Side-chain edits in a minibinder directed at a bacterial PIN domain-containing protein

The target is a bacterial PIN domain-containing protein, modelled with this sequence: MKIEDYLIQGKKLFLDTAPVIYYVENNPQYQSLVNYVFENLDSGLLSAVTSPITLSECLVYPYRLGLTELKEDFIDLIVSGVNVEFIQIDELIAKQASQLRAKYNLALLDSLQISVAIVAKCDVFLTNDIQLKRVTELPILVLSDFLAGGKNG

The starting design is a minibinder of 83 residues: MRPREELTPEDRAGLGEMPKLLRRLFRLGRDDPRAPEILERLKAIVRALGVSREELEARMERHLRPFPESEPFFDEILDEVRR

This is the structural model for those sequences.
Amino acid sequence: MKIEDYLIQGKKLFLDTAPVIYYVENNPQYQSLVNYVFENLDSGLLSAVTSPITLSECLVYPYRLGLTELKEDFIDLIVSGVNVEFIQIDELIAKQASQLRAKYNLALLDSLQISVAIVAKCDVFLTNDIQLKRVTELPILVLSDFLAGGKNG
Amino acid sequence: MRPREELTPEDRAGLGEMPKLLRRLFRLGRDDPRAPEILERLKAIVRALGVSREELEARMERHLRPFPESEPFFDEILDEVRR
Repeated sequence: MKIEDYLIQGKKLFLDTAPVIYYVENNPQYQSLVNYVFENLDSGLLSAVTSPITLSECLVYPYRLGLTELKEDFIDLIVSGVNVEFIQIDELIAKQASQLRAKYNLALLDSLQISVAIVAKCDVFLTNDIQLKRVTELPILVLSDFLAGGKNG
Repeated sequence: MRPREELTPEDRAGLGEMPKLLRRLFRLGRDDPRAPEILERLKAIVRALGVSREELEARMERHLRPFPESEPFFDEILDEVRR
């Protein structure tokens, strides 16, 4: 299936770290896929959710190397992006993340990200971490599955 | 602009690039030394995709809101990118 079959009008998607990095930095392998996603976010066909974890992970490299413009590009998109909702992590999200971590043996940050997506009622979770596909509470879209010649097609 | 299903992968990449370029341009300002490169890339995308003046204006308005200091340059930018 094509990514377009999952990302139809009105869908709300959770943005994990990798799709955001690929978009902001023009990743040559994933550029076509993430540009499709972010164009439809810009137009309002889709909406998105991000979290403080998405922000924190994206800002490490810009801070380490003093890349002020790259830092601002990430903040503009993650916190203030068009049709993007930046969701704080509260007690409900934290408790649910512990349940997900216990159930699936996820890394803590991954369980928190999925918990945000569930509490925010996202329709899909967009990532490039294939290990997250074992989670069944919501559809997990792994970007590498949608590349031309992708193994799962 | 051509229908989305007629776009090549290169065309779709350019279309997705426009929001980033517009936000960066409005954040930096028209007179920033980096602005000419951004304008040239925007012109190339608009020409390649056949983006109408009305569509370009709508896209620019969505991304101007966070950068009110760039409002005085809006029409100049619109005219230049469409030239």

All structures and binding effects described here, however plausible, are computed predictions and have not been measured.

The first mutant carries G16R, and its predicted binding is weaker than that of the starting design. The edit replaces a glycine in the binder's first helix with a long, positively charged arginine. Neither design can be placed reliably on the target, so no contact explains the loss. The starting design remains the best design so far.

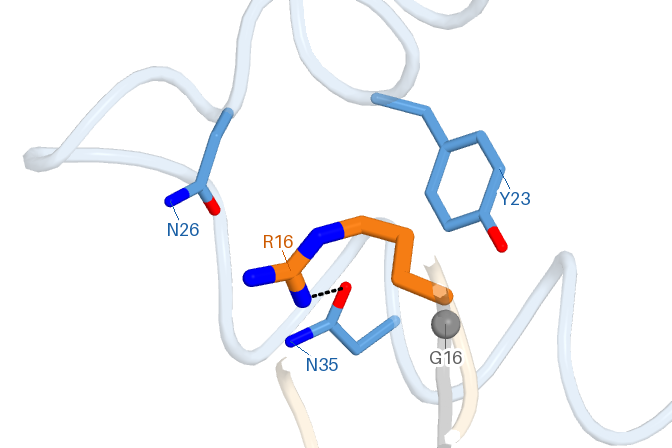
G16R near target Tyr23, Asn26 and Asn35, with the old binder laid onto the new pose and, as in all close-ups, the old side chain gray, the new one orange and target residues blue. Throughout, dashed lines are the polar contacts of just the one model drawn; the text follows the consensus of the predictions, so the two can differ.

Introducing A13E leaves the predicted affinity about where it was. The edit adds a negative charge to the first helix, but the binder's position is as uncertain with glutamate as with alanine, and the change is not carried forward.

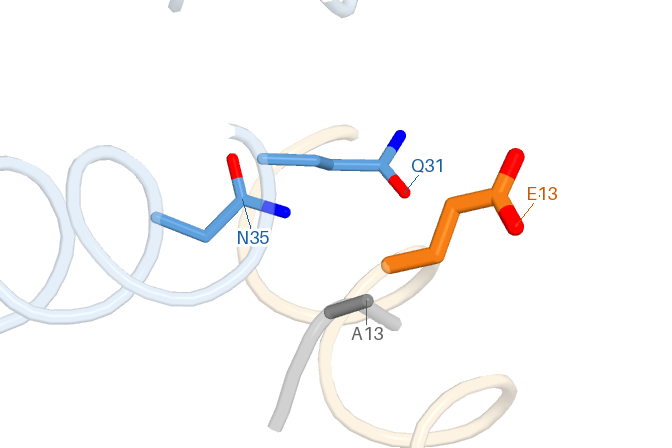
A13E, shown with target Gln31 and Asn35.

For the R62H mutant, computed affinity decreases relative to the starting design. Histidine shortens this side chain in the third helix and largely removes its charge. With no dependable model of either complex, the effect cannot be traced to a partner on the target.

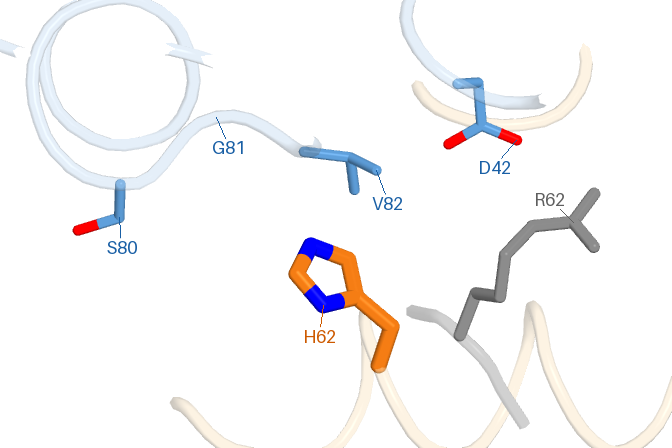
R62H, shown with target Asp42, Ser80, Gly81 and Val82.

Versus the starting design, L15H is predicted to bind worse. A hydrophobic leucine in the first helix gives way to a more polar ring, which may pack less well, although the binding geometry is too uncertain to support that reading.

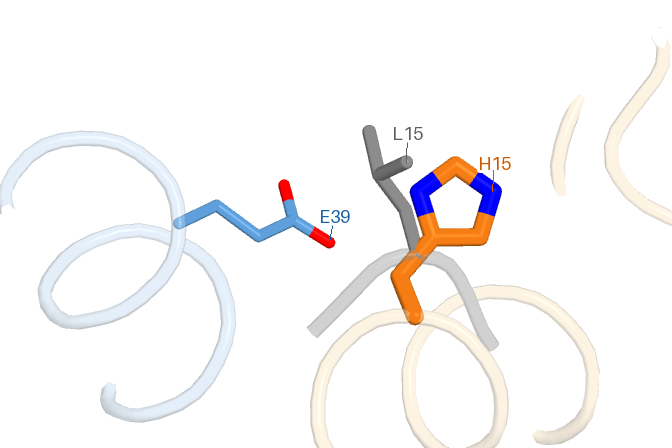
L15H, shown with target Glu39.

Next R59N is examined, and modelled binding is diminished by it. This edit exchanges a long, charged side chain in the third helix for a short, neutral amide. Charge or reach could matter, but neither design settles into a clear arrangement with the target.

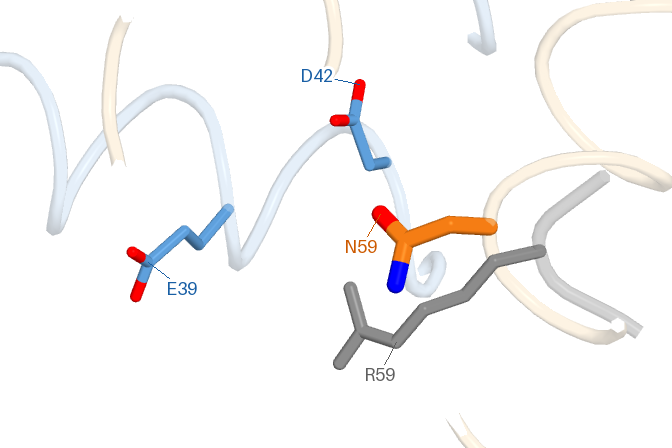
R59N, shown with target Glu39 and Asp42.

Introducing R27H into the first helix lowers the expected affinity. Again there are no trustworthy contacts to compare. Together with the results at binder positions 59 and 62, however, the loss suggests that these existing arginines are useful, even though adding one at position 16 is not.

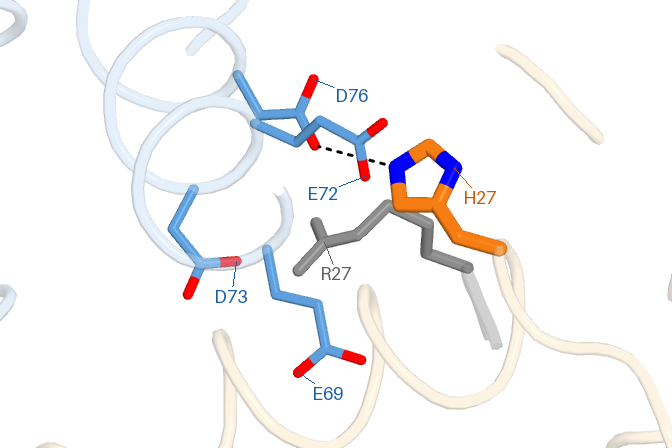
R27H, shown with target Glu69, Glu72, Asp73 and Asp76.

For the P19G mutant, predicted affinity increases greatly relative to the starting design, and the binder now takes up a well-defined position on the target. Its new Gly19, in the first helix, only grazes target Asp42, so direct contact hardly accounts for the gain. Proline lacks the backbone amide hydrogen needed for regular helical hydrogen bonding, and its ring takes up room. Removing it may let the helix adjust or approach more closely, bringing other side chains onto the target. This mutant becomes the best design so far.

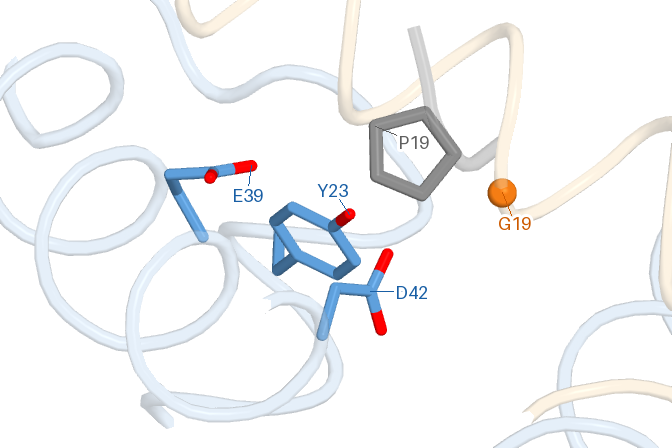
P19G, shown with target Tyr23, Glu39 and Asp42.

Compared with the P19G design, a mutant adding R12Y is predicted to bind far worse. Binder Arg12, in the first helix, lies against target Asn35, Tyr36 and Glu39, whereas with tyrosine the complex can no longer be modelled with confidence. A rigid, neutral ring is probably a poor substitute for a flexible, positive side chain on this partly acidic patch.

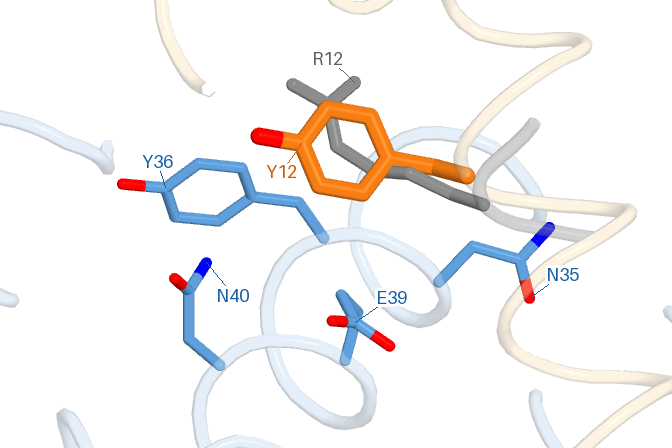
R12Y, shown with target Asn35, Tyr36, Glu39 and Asn40.

When R59T is examined, computed binding is greatly diminished. Binder Arg59 forms a salt bridge from the third helix to target Glu39, and with threonine the binder loses its defined placement. Threonine, like the asparagine tried earlier, is short and uncharged, so both results are consistent with a need for a positive charge that can reach the glutamate.

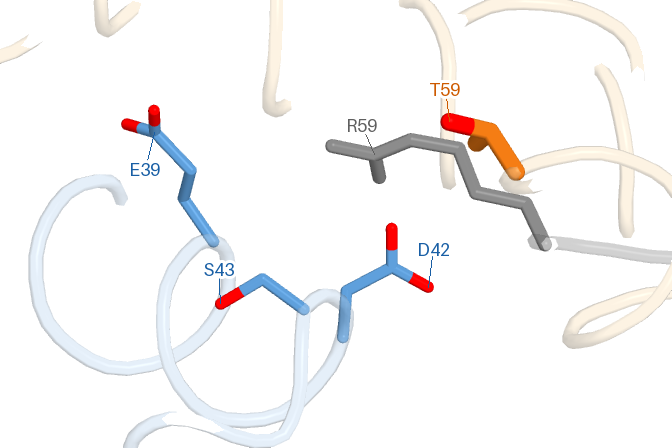
R59T, shown with target Glu39, Asp42 and Ser43.

Introducing R62W sharply lowers the predicted affinity. Binder Arg62 donates a hydrogen bond to the backbone of target Asp42 and rests against target Ser43 and Val82, while the mutant has no reliable binding geometry. Since histidine also does poorly here, the site seems to suit a long, flexible hydrogen-bond donor better than an aromatic ring.

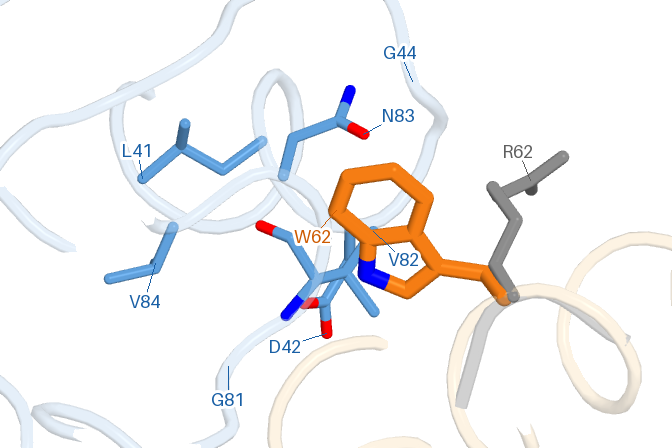
R62W, with the mutant laid onto the earlier design's pose, shown with target Leu41, Asp42, Gly44, Gly81, Val82, Asn83 and Val84.

For the H63I mutant, modelled affinity falls far below that of the best design so far. Binder His63, in the third helix, sits against target Val82. Isoleucine might seem a natural partner for valine, yet the binder's position becomes uncertain. The flat shape or the polarity of histidine may count for more here than hydrophobicity.

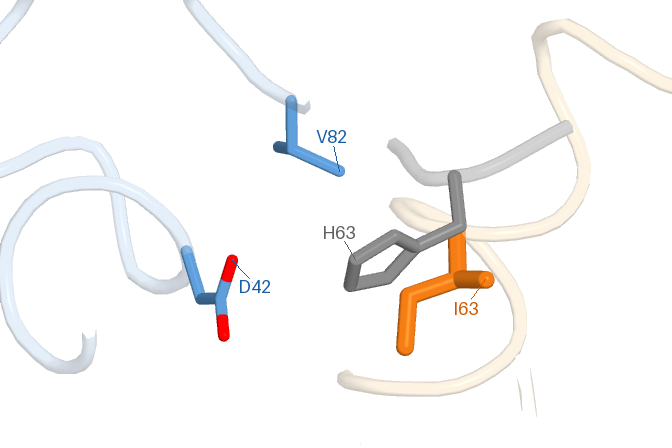
H63I, shown with target Asp42 and Val82.

Versus the best design so far, G16A is predicted to bind better. Binder Gly16 makes only glancing contact with target Tyr23, whereas alanine packs against it, although binder Arg12 gives up its contact with target Glu39. The added methyl group plausibly fills a small gap, and alanine also favors a helix more than glycine does. The earlier loss with arginine suggests that the side chain should stay small, though that edit was made with binder Pro19 still present. G16A is carried forward with P19G.

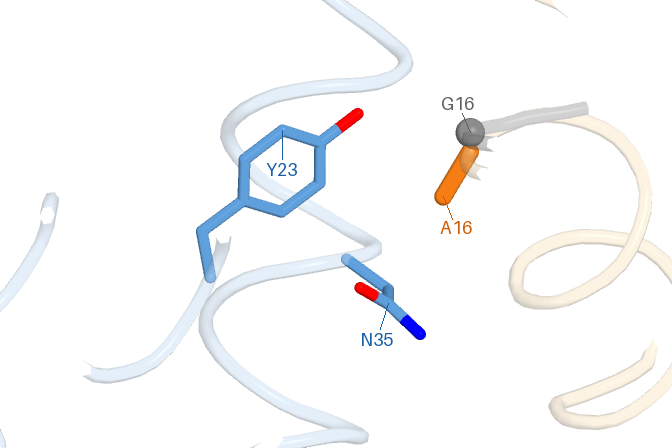
G16A, shown with target Tyr23 and Asn35.

Here R12Y is examined on the design carrying both edits, and predicted binding is greatly diminished. This time the contacts can be compared: tyrosine retains those of arginine with target Asn35 and Tyr36 and adds one with Glu39. Elsewhere, binder Ala16 gains contact with target Asn35, and binder Arg27 trades its salt bridge to target Glu72 for one to Asp73. Binder Arg23 and Phe67 lose their packing against target Leu77 and Ser80, respectively. The ring may therefore be accommodated only by shifting the rest of the interface, so that a local gain in contact is a poor guide to the whole.

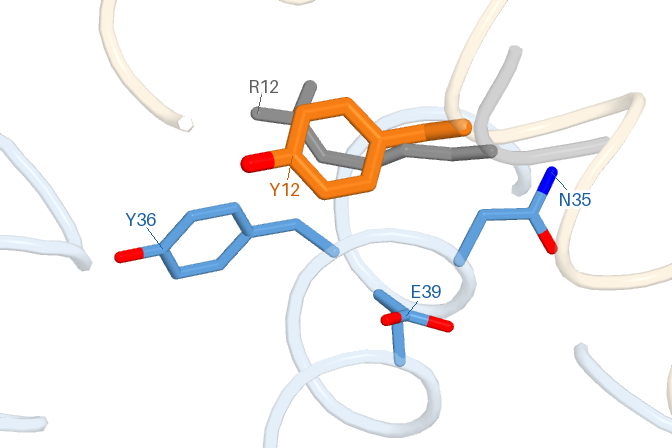
R12Y, shown with target Asn35, Tyr36 and Glu39.

Introducing H63I into the same best design lowers its computed affinity by a wide margin. Isoleucine contacts target Val82 just as histidine does, so the local contacts do not explain the result. Farther away, binder Lys20 leaves target Asp73, packs against target Tyr23, and hydrogen bonds to that residue's backbone and to target Asn26. Binder Arg23 loses target Leu77, and binder Arg27 loses its salt bridge with target Glu72. An edit in the third helix thus appears to disturb how the first helix meets the target's acidic surface.

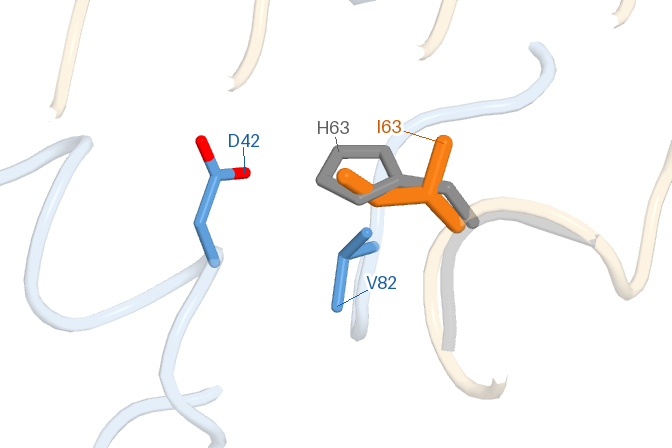
H63I beside target Asp42 and Val82.

For the R24S mutant, expected affinity decreases steeply relative to the best design so far. Binder Arg24, in the first helix, lies along target Glu69 and forms salt bridges with both Glu69 and Asp73. Serine has neither the length nor the charge to do the same, which probably explains why the mutant finds no well-defined position on the target.

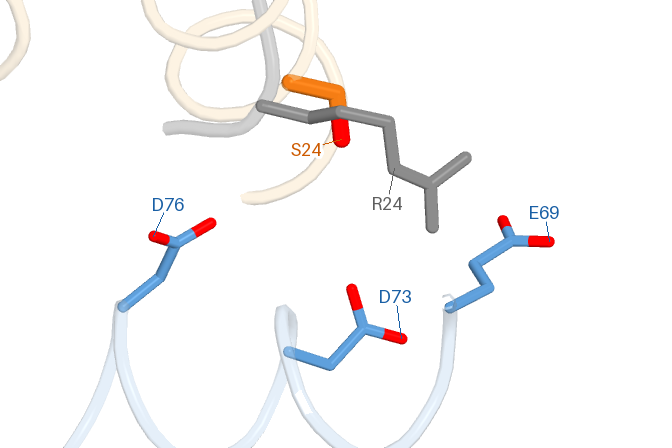
R24S, shown with target Glu69, Asp73 and Asp76.

Against the best design so far, P66G is predicted to bind better. Binder Pro66, at the end of the third helix, packs against target Ser80, which glycine only brushes. In exchange, binder Phe67 in the adjoining loop gains contact with target Asp76. A more flexible backbone may let the phenylalanine settle onto the target, outweighing the reduced contact at position 66. P66G is kept along with P19G and G16A.

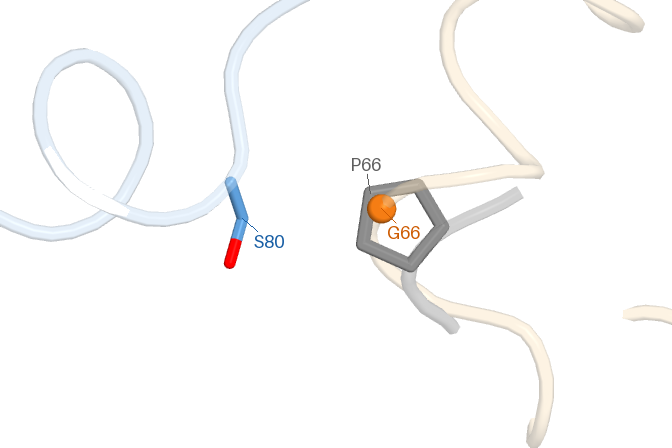
P66G, shown with target Ser80.

When R23S is examined, modelled binding is greatly diminished. Binder Arg23, in the first helix, forms a salt bridge with target Asp42 and lies against target Asp76 and Leu77, and serine keeps only the contact with Asp76. Binder Arg24 also loses its packing and salt bridge with target Glu69. Meanwhile binder Lys20 moves from target Asp73 to pack against Tyr23, hydrogen bonding to the Tyr23 backbone and to Asn26. These new bonds apparently cannot replace the lost charge pairs, and the edit is not kept.

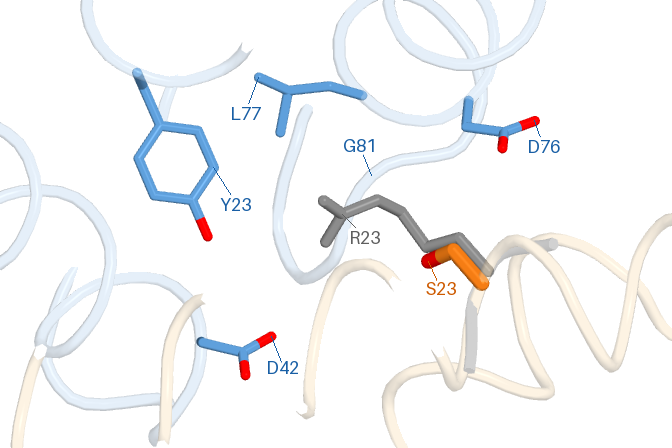
R23S, shown with target Tyr23, Asp42, Asp76, Leu77 and Gly81.

The best design overall combines G16A, P19G and P66G. It is predicted to bind far better than the starting design, and its interface is modelled with confidence.

Its sequence is: MRPREELTPEDRAGLAEMGKLLRRLFRLGRDDPRAPEILERLKAIVRALGVSREELEARMERHLRGFPESEPFFDEILDEVRR

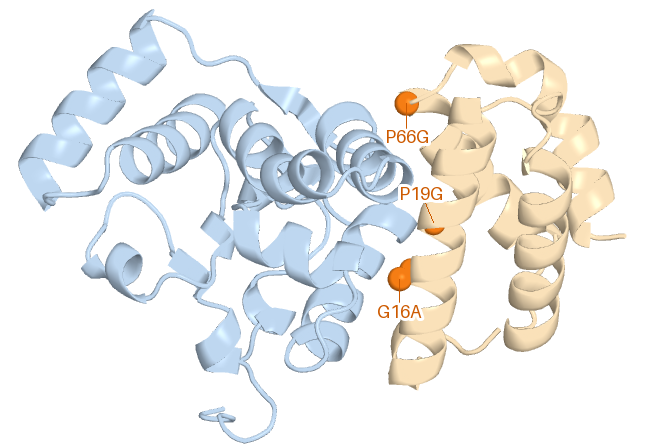
The whole final complex, with the target pale blue, the binder pale orange and the side chains that differ from the start (G16A, P19G and P66G) as orange spheres.

Taken together, the predictions favor a binder that meets this target's acidic helices with long, positively charged side chains. On the binder's first helix, Arg23 pairs with target Asp42, Arg24 with target Glu69 and Asp73, and Arg27 with target Glu69, Glu72 and Asp76, while Arg12 covers target Asn35 and Tyr36. On its third helix, Arg59 pairs with target Glu39, Arg62 hydrogen bonds to the target backbone at Asp42 and Ser43, and His63 rests against target Asp42 and Val82. Binder Leu15, against target Glu39, is preferred to histidine. Binder Arg4, Lys20, Arg34 and Phe67 also contact the target, but no edit tests them directly.

Around these contacts, the predictions favor small residues on the binder: alanine at position 16, facing target Tyr23, and glycine in place of proline at positions 19 and 66. They argue against shortening the tested interface arginines or exchanging them for rings, against arginine at position 16, and against isoleucine at position 63. The designs that fare best keep their charged side chains and make small changes nearby that appear to help the binder sit against the target.